# Designing a nanobody against a bacterial tautomerase domain

The target is a bacterial 4-oxalocrotonate tautomerase domain-containing protein.

Target sequence: MPFIHIKSLPFEQPRDISEILQRITEDFSNVSGIDKQHITVTWDLLSAGHYAVAGEVSEFQPESAHPLLVEMLLPDFNSREAIGEYIKAVAESLSRHAQIPINNLFVNCHLARSGQVFDAGEMVHW

Starting nanobody, numbered sequentially rather than by an antibody scheme: QVQLVETGGGLVQPGGSLRLSCTASGFTFSIAVMTWYRQAPGKQRELVAVISGDDSNTNYTDSVRGRFTISRDNTKNMVYLQMNSLKPEDTAVYYCNVLGNNSWGQGTQVTVSS

Computed backbone of the complex, before any changes:
Amino acid sequence: MPFIHIKSLPFEQPRDISEILQRITEDFSNVSGIDKQHITVTWDLLSAGHYAVAGEVSEFQPESAHPLLVEMLLPDFNSREAIGEYIKAVAESLSRHAQIPINNLFVNCHLARSGQVFDAGEMVHW
Amino acid sequence: QVQLVETGGGLVQPGGSLRLSCTASGFTFSIAVMTWYRQAPGKQRELVAVISGDDSNTNYTDSVRGRFTISRDNTKNMVYLQMNSLKPEDTAVYYCNVLGNNSWGQGTQVTVSS
């Protein structure tokens, strides 16, 4: 079960967040081979001014200096190379569909251990 | 769309060997975590083996460890299961899949009988 969580400030030029989430789900499914029904993508809009970088705040999501923050969760059985490709796939998909410069994204991946995930009514093992 | 085709099953005597193959398409095979599952009559499907995309990491259910070997060929988009020292309790339909999916192909029947 991959989990992808996005945080950003509000956009001055509105984005269709629901459409972007759908596109990210599709792009990730095409890369990973995981069915879309097992992919979770969420987007949390921070309140204006509630995001500081180097002590600087902004009311709206700028194109630089305040990267969109992305946290992913993947099974720990994925190789380091695979994790890197999945990170790139999410970054490229988000950049393209949200019209955000690729260099203004921060993507981190956490690894879930076998037997430490409950999903769809079951403990998941690998 | 993910497509998986399992082949190589058959009837063997106890102590025999079989090599199962899985052809995969519709995704970036070379980075996907691939699995073999099996389902015996009247039992739930169970994980047998798992292999990372770069084949550097493998794991097995305890009942097959040391007897079965999972491998892959990323140039051919194929996953294999080498099954040695087969026992009657290994009799099942064997399925390959991407880790995390629950859509299954037809599988391939392995029958171990004297």

All structures and binding outcomes here are predicted by computer, not measured.

## 1. Position 27

Changing the binder's phenylalanine 27 to tyrosine gives a candidate that ranks far worse than the starting design. In CDR1, Phe27 rests against the target's Ser32 and Gly33, while the tyrosine variant has no reliable pose. The added hydroxyl may be hard to accommodate here.

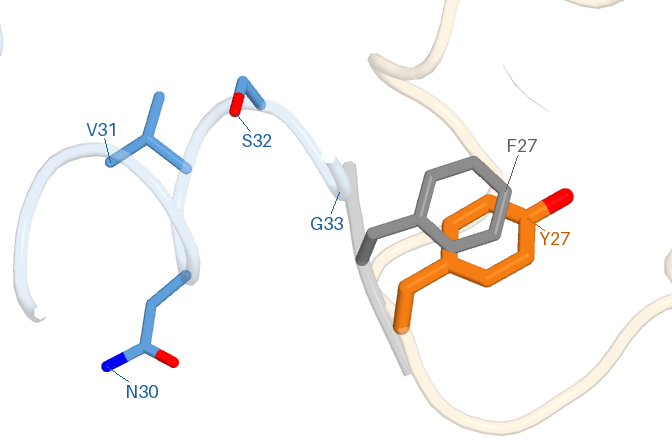
Phenylalanine 27 to tyrosine near target Ser32 and Gly33, with the old side chain gray, the new one orange and target residues blue. Each close-up shows one of several predicted models, with close polar atoms joined by dashes; the text counts only contacts that most of the models share.

## 2. Positions 57 and 101

Replacing asparagine 57 with histidine and asparagine 101 with serine ranks worse. The binder's Asn57, in CDR2, touches target Phe77, and its Asn101, in CDR3, hydrogen-bonds to the backbone of target Gly33 and Asp35. The candidate's placement is uncertain, and the two effects cannot be separated.

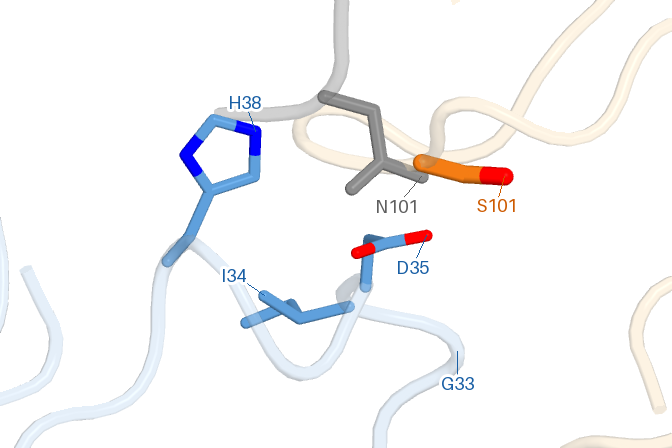
Asparagine 101 to serine near target Gly33, Ile34, Asp35 and His38.

## 3. Position 31

Isoleucine 31 to valine also ranks worse. This CDR1 isoleucine lies against the target's helical Ala82, Glu85 and Tyr86. Valine, one carbon shorter, may fill the space less well, though no dependable pose is available to show it.

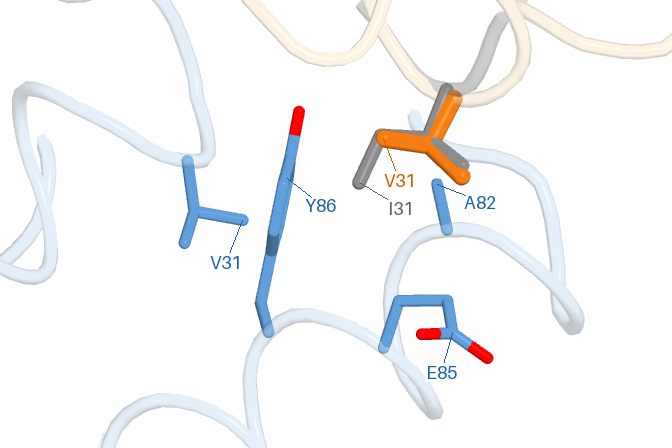
Isoleucine 31 to valine near target Ala82, Glu85 and Tyr86.

## 4. Position 57

With asparagine 57 to arginine, the candidate ranks far better and becomes the running best. Arginine keeps the contact with target Phe77 and adds a hydrogen bond to the backbone of target Asp76. The binder's Asn59 also gains one to the backbone of target Trp126. Arginine's length probably lets it lie along the ring while reaching a polar partner.

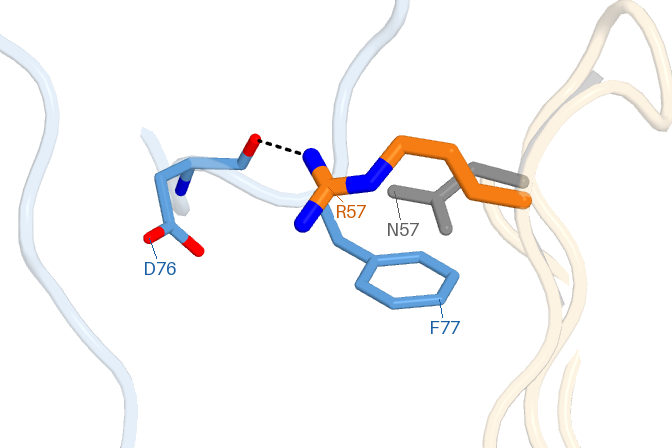
Asparagine 57 to arginine near target Asp76 and Phe77.

## 5. Positions 28 and 101

Combining threonine 28 to glutamine with asparagine 101 to serine ranks worse than the running best. In CDR1, glutamine keeps the backbone-to-backbone hydrogen bond with target Val31 but loses threonine's side-chain bond and packing there. Serine only grazes target Gly33 and Asp35, where asparagine formed hydrogen bonds. Either loss could matter.

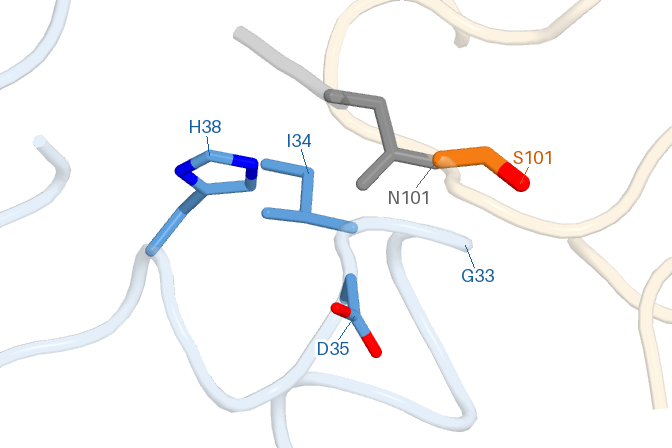
Asparagine 101 to serine near target Gly33, Ile34, Asp35 and His38.

## 6. Positions 52 and 57

Serine 52 to threonine, together with arginine 57 to histidine, ranks far worse. In CDR2, threonine hardly reaches target Phe77, which serine contacted, and histidine makes no lasting contact with the target. Losing arginine's hold on target Asp76 and Phe77 is a plausible cause, although it is not isolated.

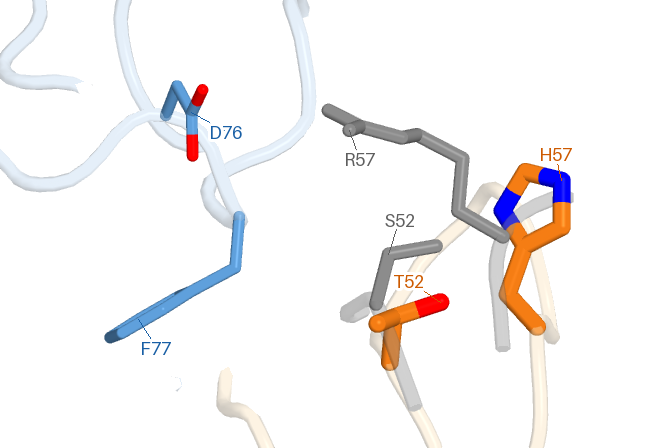
Arginine 57 to histidine and serine 52 to threonine near target Asp76 and Phe77.

## 7. Positions 28 and 57

The candidate carrying threonine 28 to leucine and arginine 57 to methionine ranks far worse. Its pose is unreliable, but neither hydrophobic side chain could reproduce the original side-chain hydrogen bonds to the backbone of target Val31 and Asp76.

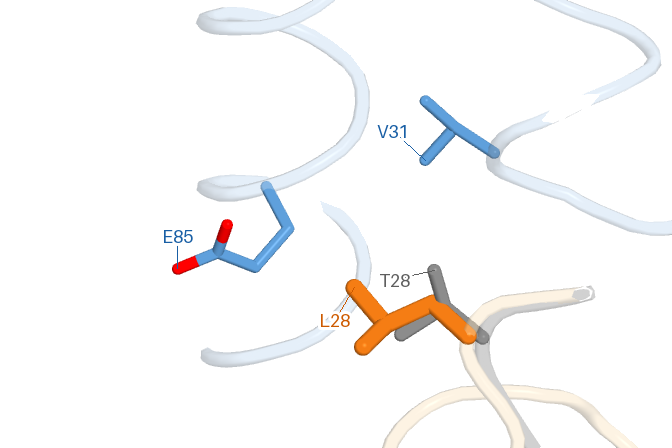
Threonine 28 to leucine near target Val31 and Glu85.

## 8. Positions 50 and 102

Valine 50 to methionine with asparagine 102 to aspartate ranks better, and both replacements enter the running best. The longer methionine, in CDR2, keeps valine's contact with target Phe77 and also reaches Trp126. In CDR3, Asn102 had come to merely brush target Asp35 and His38, whereas aspartate hydrogen-bonds to target Gln37 and His38. Together, these gains seem to outweigh placing a negative charge near Asp35.

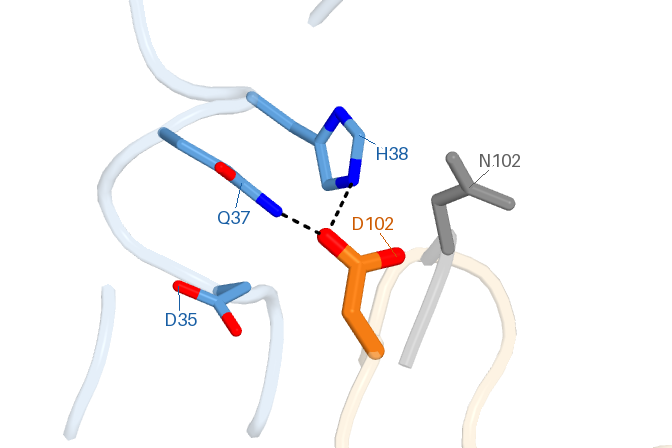
Asparagine 102 to aspartate near target Asp35, Gln37 and His38.

## 9. Position 52

Serine 52 to lysine ranks far worse. Lysine still touches target Phe77, but the binder's Met50 loses both aromatic partners and its Arg57 loses the bond to target Asp76. The long, charged side chain probably unsettles its neighbours.

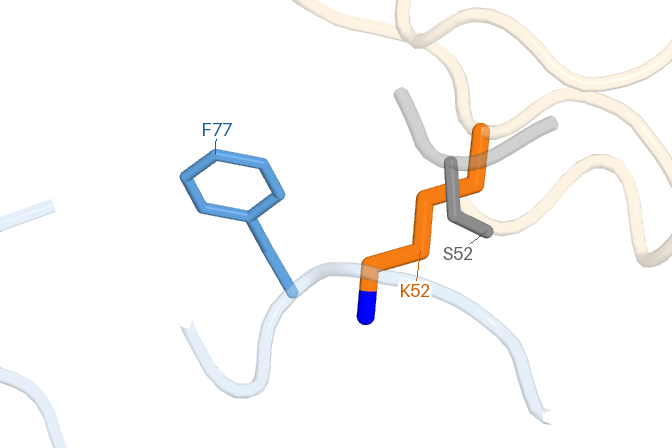
Serine 52 to lysine near target Phe77.

## 10. Position 50

Changing methionine 50 to glutamate makes the candidate rank far worse. No trustworthy pose emerges. A carboxylate is likely a poor substitute for a hydrophobic side chain against the rings of target Phe77 and Trp126.

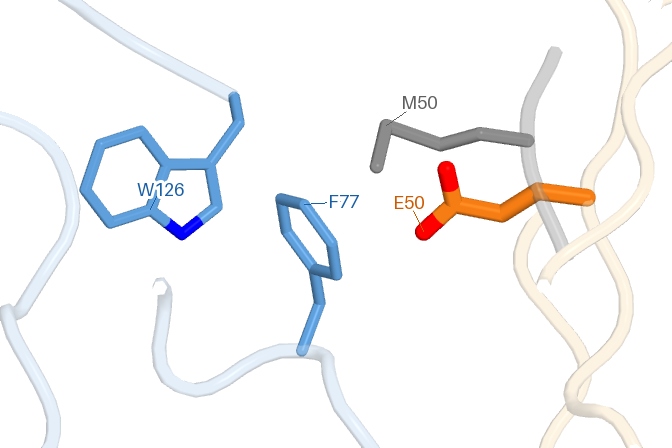
Methionine 50 to glutamate near target Phe77 and Trp126.

## 11. Positions 31 and 102

Isoleucine 31 to glycine plus aspartate 102 to asparagine ranks far worse. Glycine removes the side chain that met target Ala82, Glu85 and Tyr86, while asparagine removes the charge beside target His38. With the binding geometry uncertain, neither can be singled out.

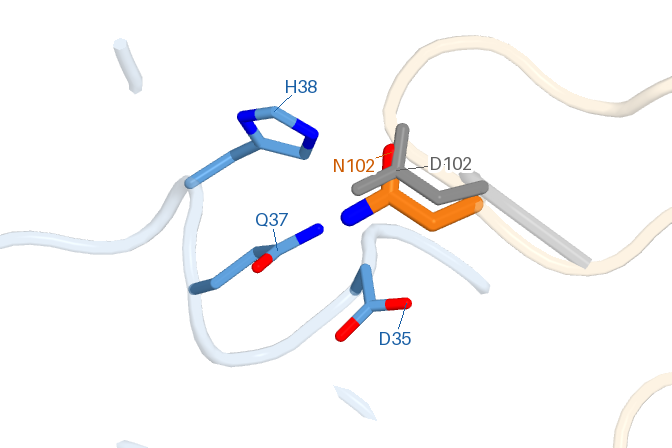
Aspartate 102 to asparagine, overlaid on the earlier design's pose, near target Asp35, Gln37 and His38.

## 12. Positions 50 and 54

When methionine 50 to glycine accompanies aspartate 54 to histidine, the candidate ranks far worse. Glycine gives up target Trp126 and scarcely meets Phe77. Histidine, in CDR2, trades aspartate's contact with target Ser79 for Glu81 and Ala82. The new contacts may not make up for the lost aromatic packing.

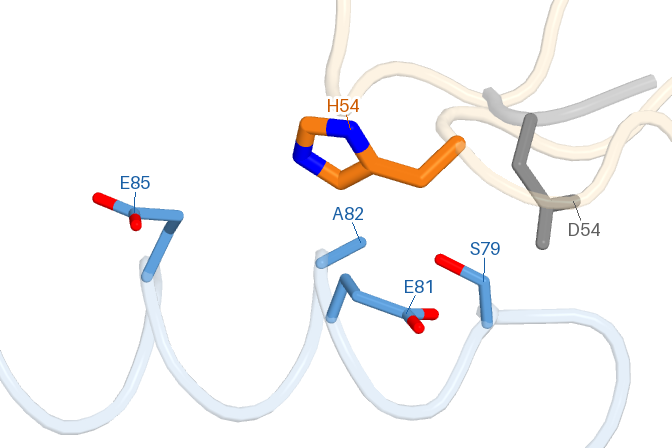
Aspartate 54 to histidine near target Ser79, Glu81 and Ala82.

## 13. Position 31

Isoleucine 31 to threonine ranks worse. Threonine touches the same target residues, Ala82, Glu85 and Tyr86, so the contacts alone do not explain the result. Taken with the valine candidate, it suggests a preference for isoleucine's larger hydrophobic surface.

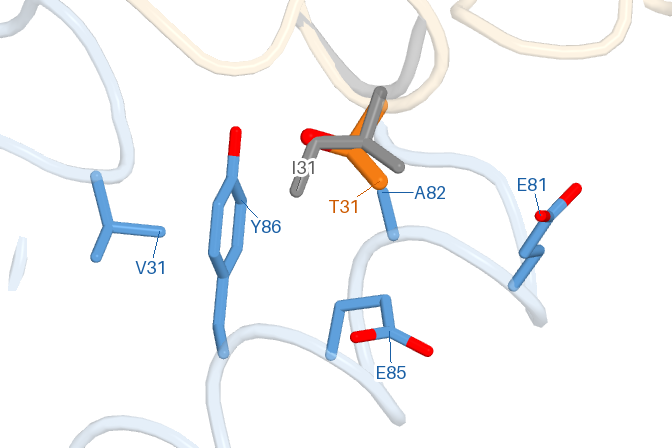
Isoleucine 31 to threonine near target Ala82, Glu85 and Tyr86.

## 14. Positions 28 and 52

Pairing threonine 28 to leucine with serine 52 to isoleucine ranks far worse. Leucine reaches target Glu85 but keeps only the backbone-to-backbone bond with Val31. Isoleucine touches target Phe77, yet the binder's Met50 again loses Phe77 and Trp126. This echoes lysine at 52 and suggests crowding, though leucine may contribute.

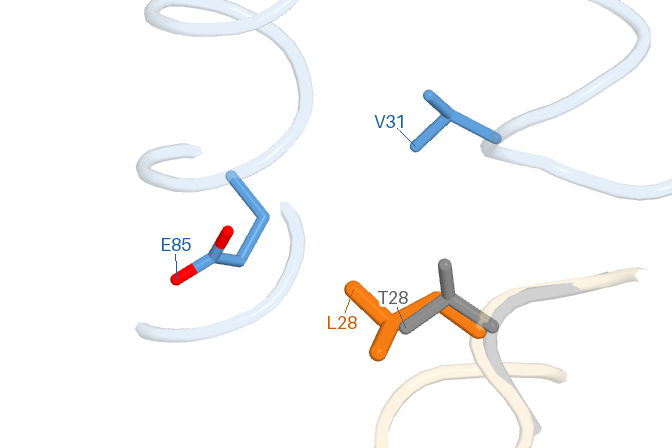
Threonine 28 to leucine near target Val31 and Glu85.

## 15. Positions 52 and 99

Serine 52 to asparagine with leucine 99 to phenylalanine ranks better, and the running best takes both. Asparagine stays against target Phe77 and adds a hydrogen bond to its backbone, while the binder's Arg57 gains a salt bridge with target Asp76. In CDR3, phenylalanine only skims target Ile34, as leucine did. The contacts point toward asparagine as the useful replacement, but it is not tested alone.

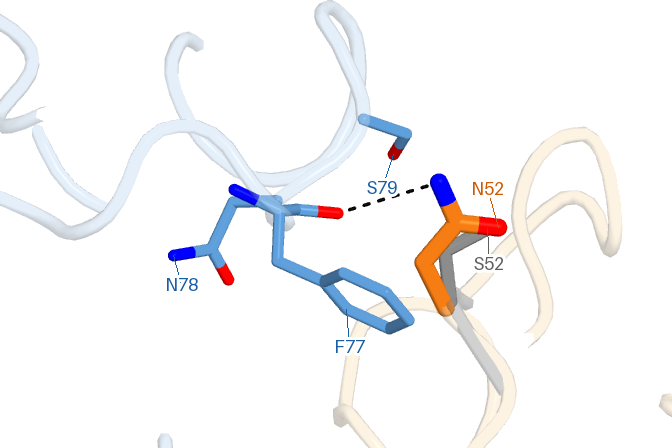
Serine 52 to asparagine near target Phe77, Asn78 and Ser79.

## 16. Positions 59 and 102

Asparagine 59 to phenylalanine and aspartate 102 to tyrosine together rank worse. In CDR2, phenylalanine contacts target Phe77 just as asparagine did. Tyrosine leans on target His38, but the hydrogen bonds from position 102 to target Asp35, Gln37 and His38 disappear, which may account for the decline.

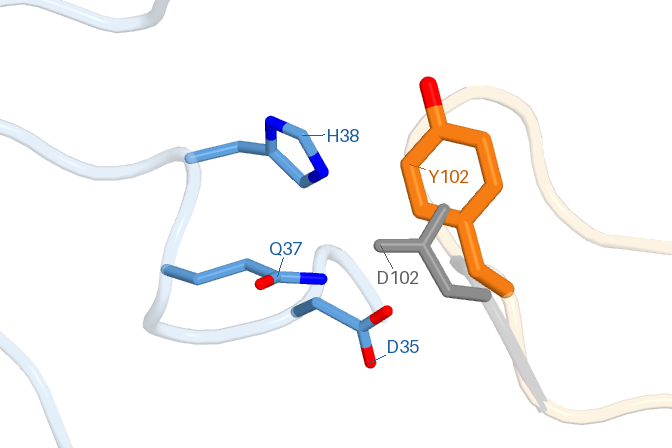
Aspartate 102 to tyrosine near target Asp35, Gln37 and His38.

## The final design

Candidate 15 is the overall best. It carries Met50, Asn52, Arg57, Phe99 and Asp102, ranks far better than the start, and has a confidently predicted interface.

Final sequence: QVQLVETGGGLVQPGGSLRLSCTASGFTFSIAVMTWYRQAPGKQRELVAMINGDDSRTNYTDSVRGRFTISRDNTKNMVYLQMNSLKPEDTAVYYCNVFGNDSWGQGTQVTVSS

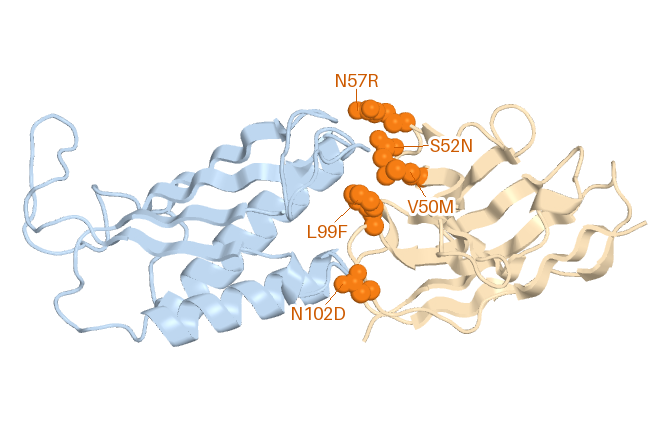
The final complex, with the target pale blue, the binder pale orange and side chains that differ from the start as orange spheres.

## What this target wants

The predictions favor surrounding the target's Phe77 with CDR2 side chains. Binder position 57 suits a long, positive arginine that reaches target Asp76. Position 50 suits a flexible, hydrophobic methionine spanning target Phe77 and Trp126, and position 52 a compact, polar residue, with asparagine able to bond to the target backbone.

In CDR1, they favor keeping Phe27 against target Gly33, Thr28 hydrogen-bonded to target Val31, and the hydrophobic Ile31 against target Ala82, Glu85 and Tyr86. In CDR3, they favor aspartate at 102, bonded to target Gln37 and His38. Support for positions 28 and 102, and for choosing Met50 and Asn52 over the originals, comes from paired replacements.

The predictions disfavor tyrosine at binder position 27, smaller side chains at 31, glutamate at 50 and lysine at 52. Paired replacements also caution against branched residues at 52 and against giving up the side-chain hydrogen bonds at 28, 57 and 102.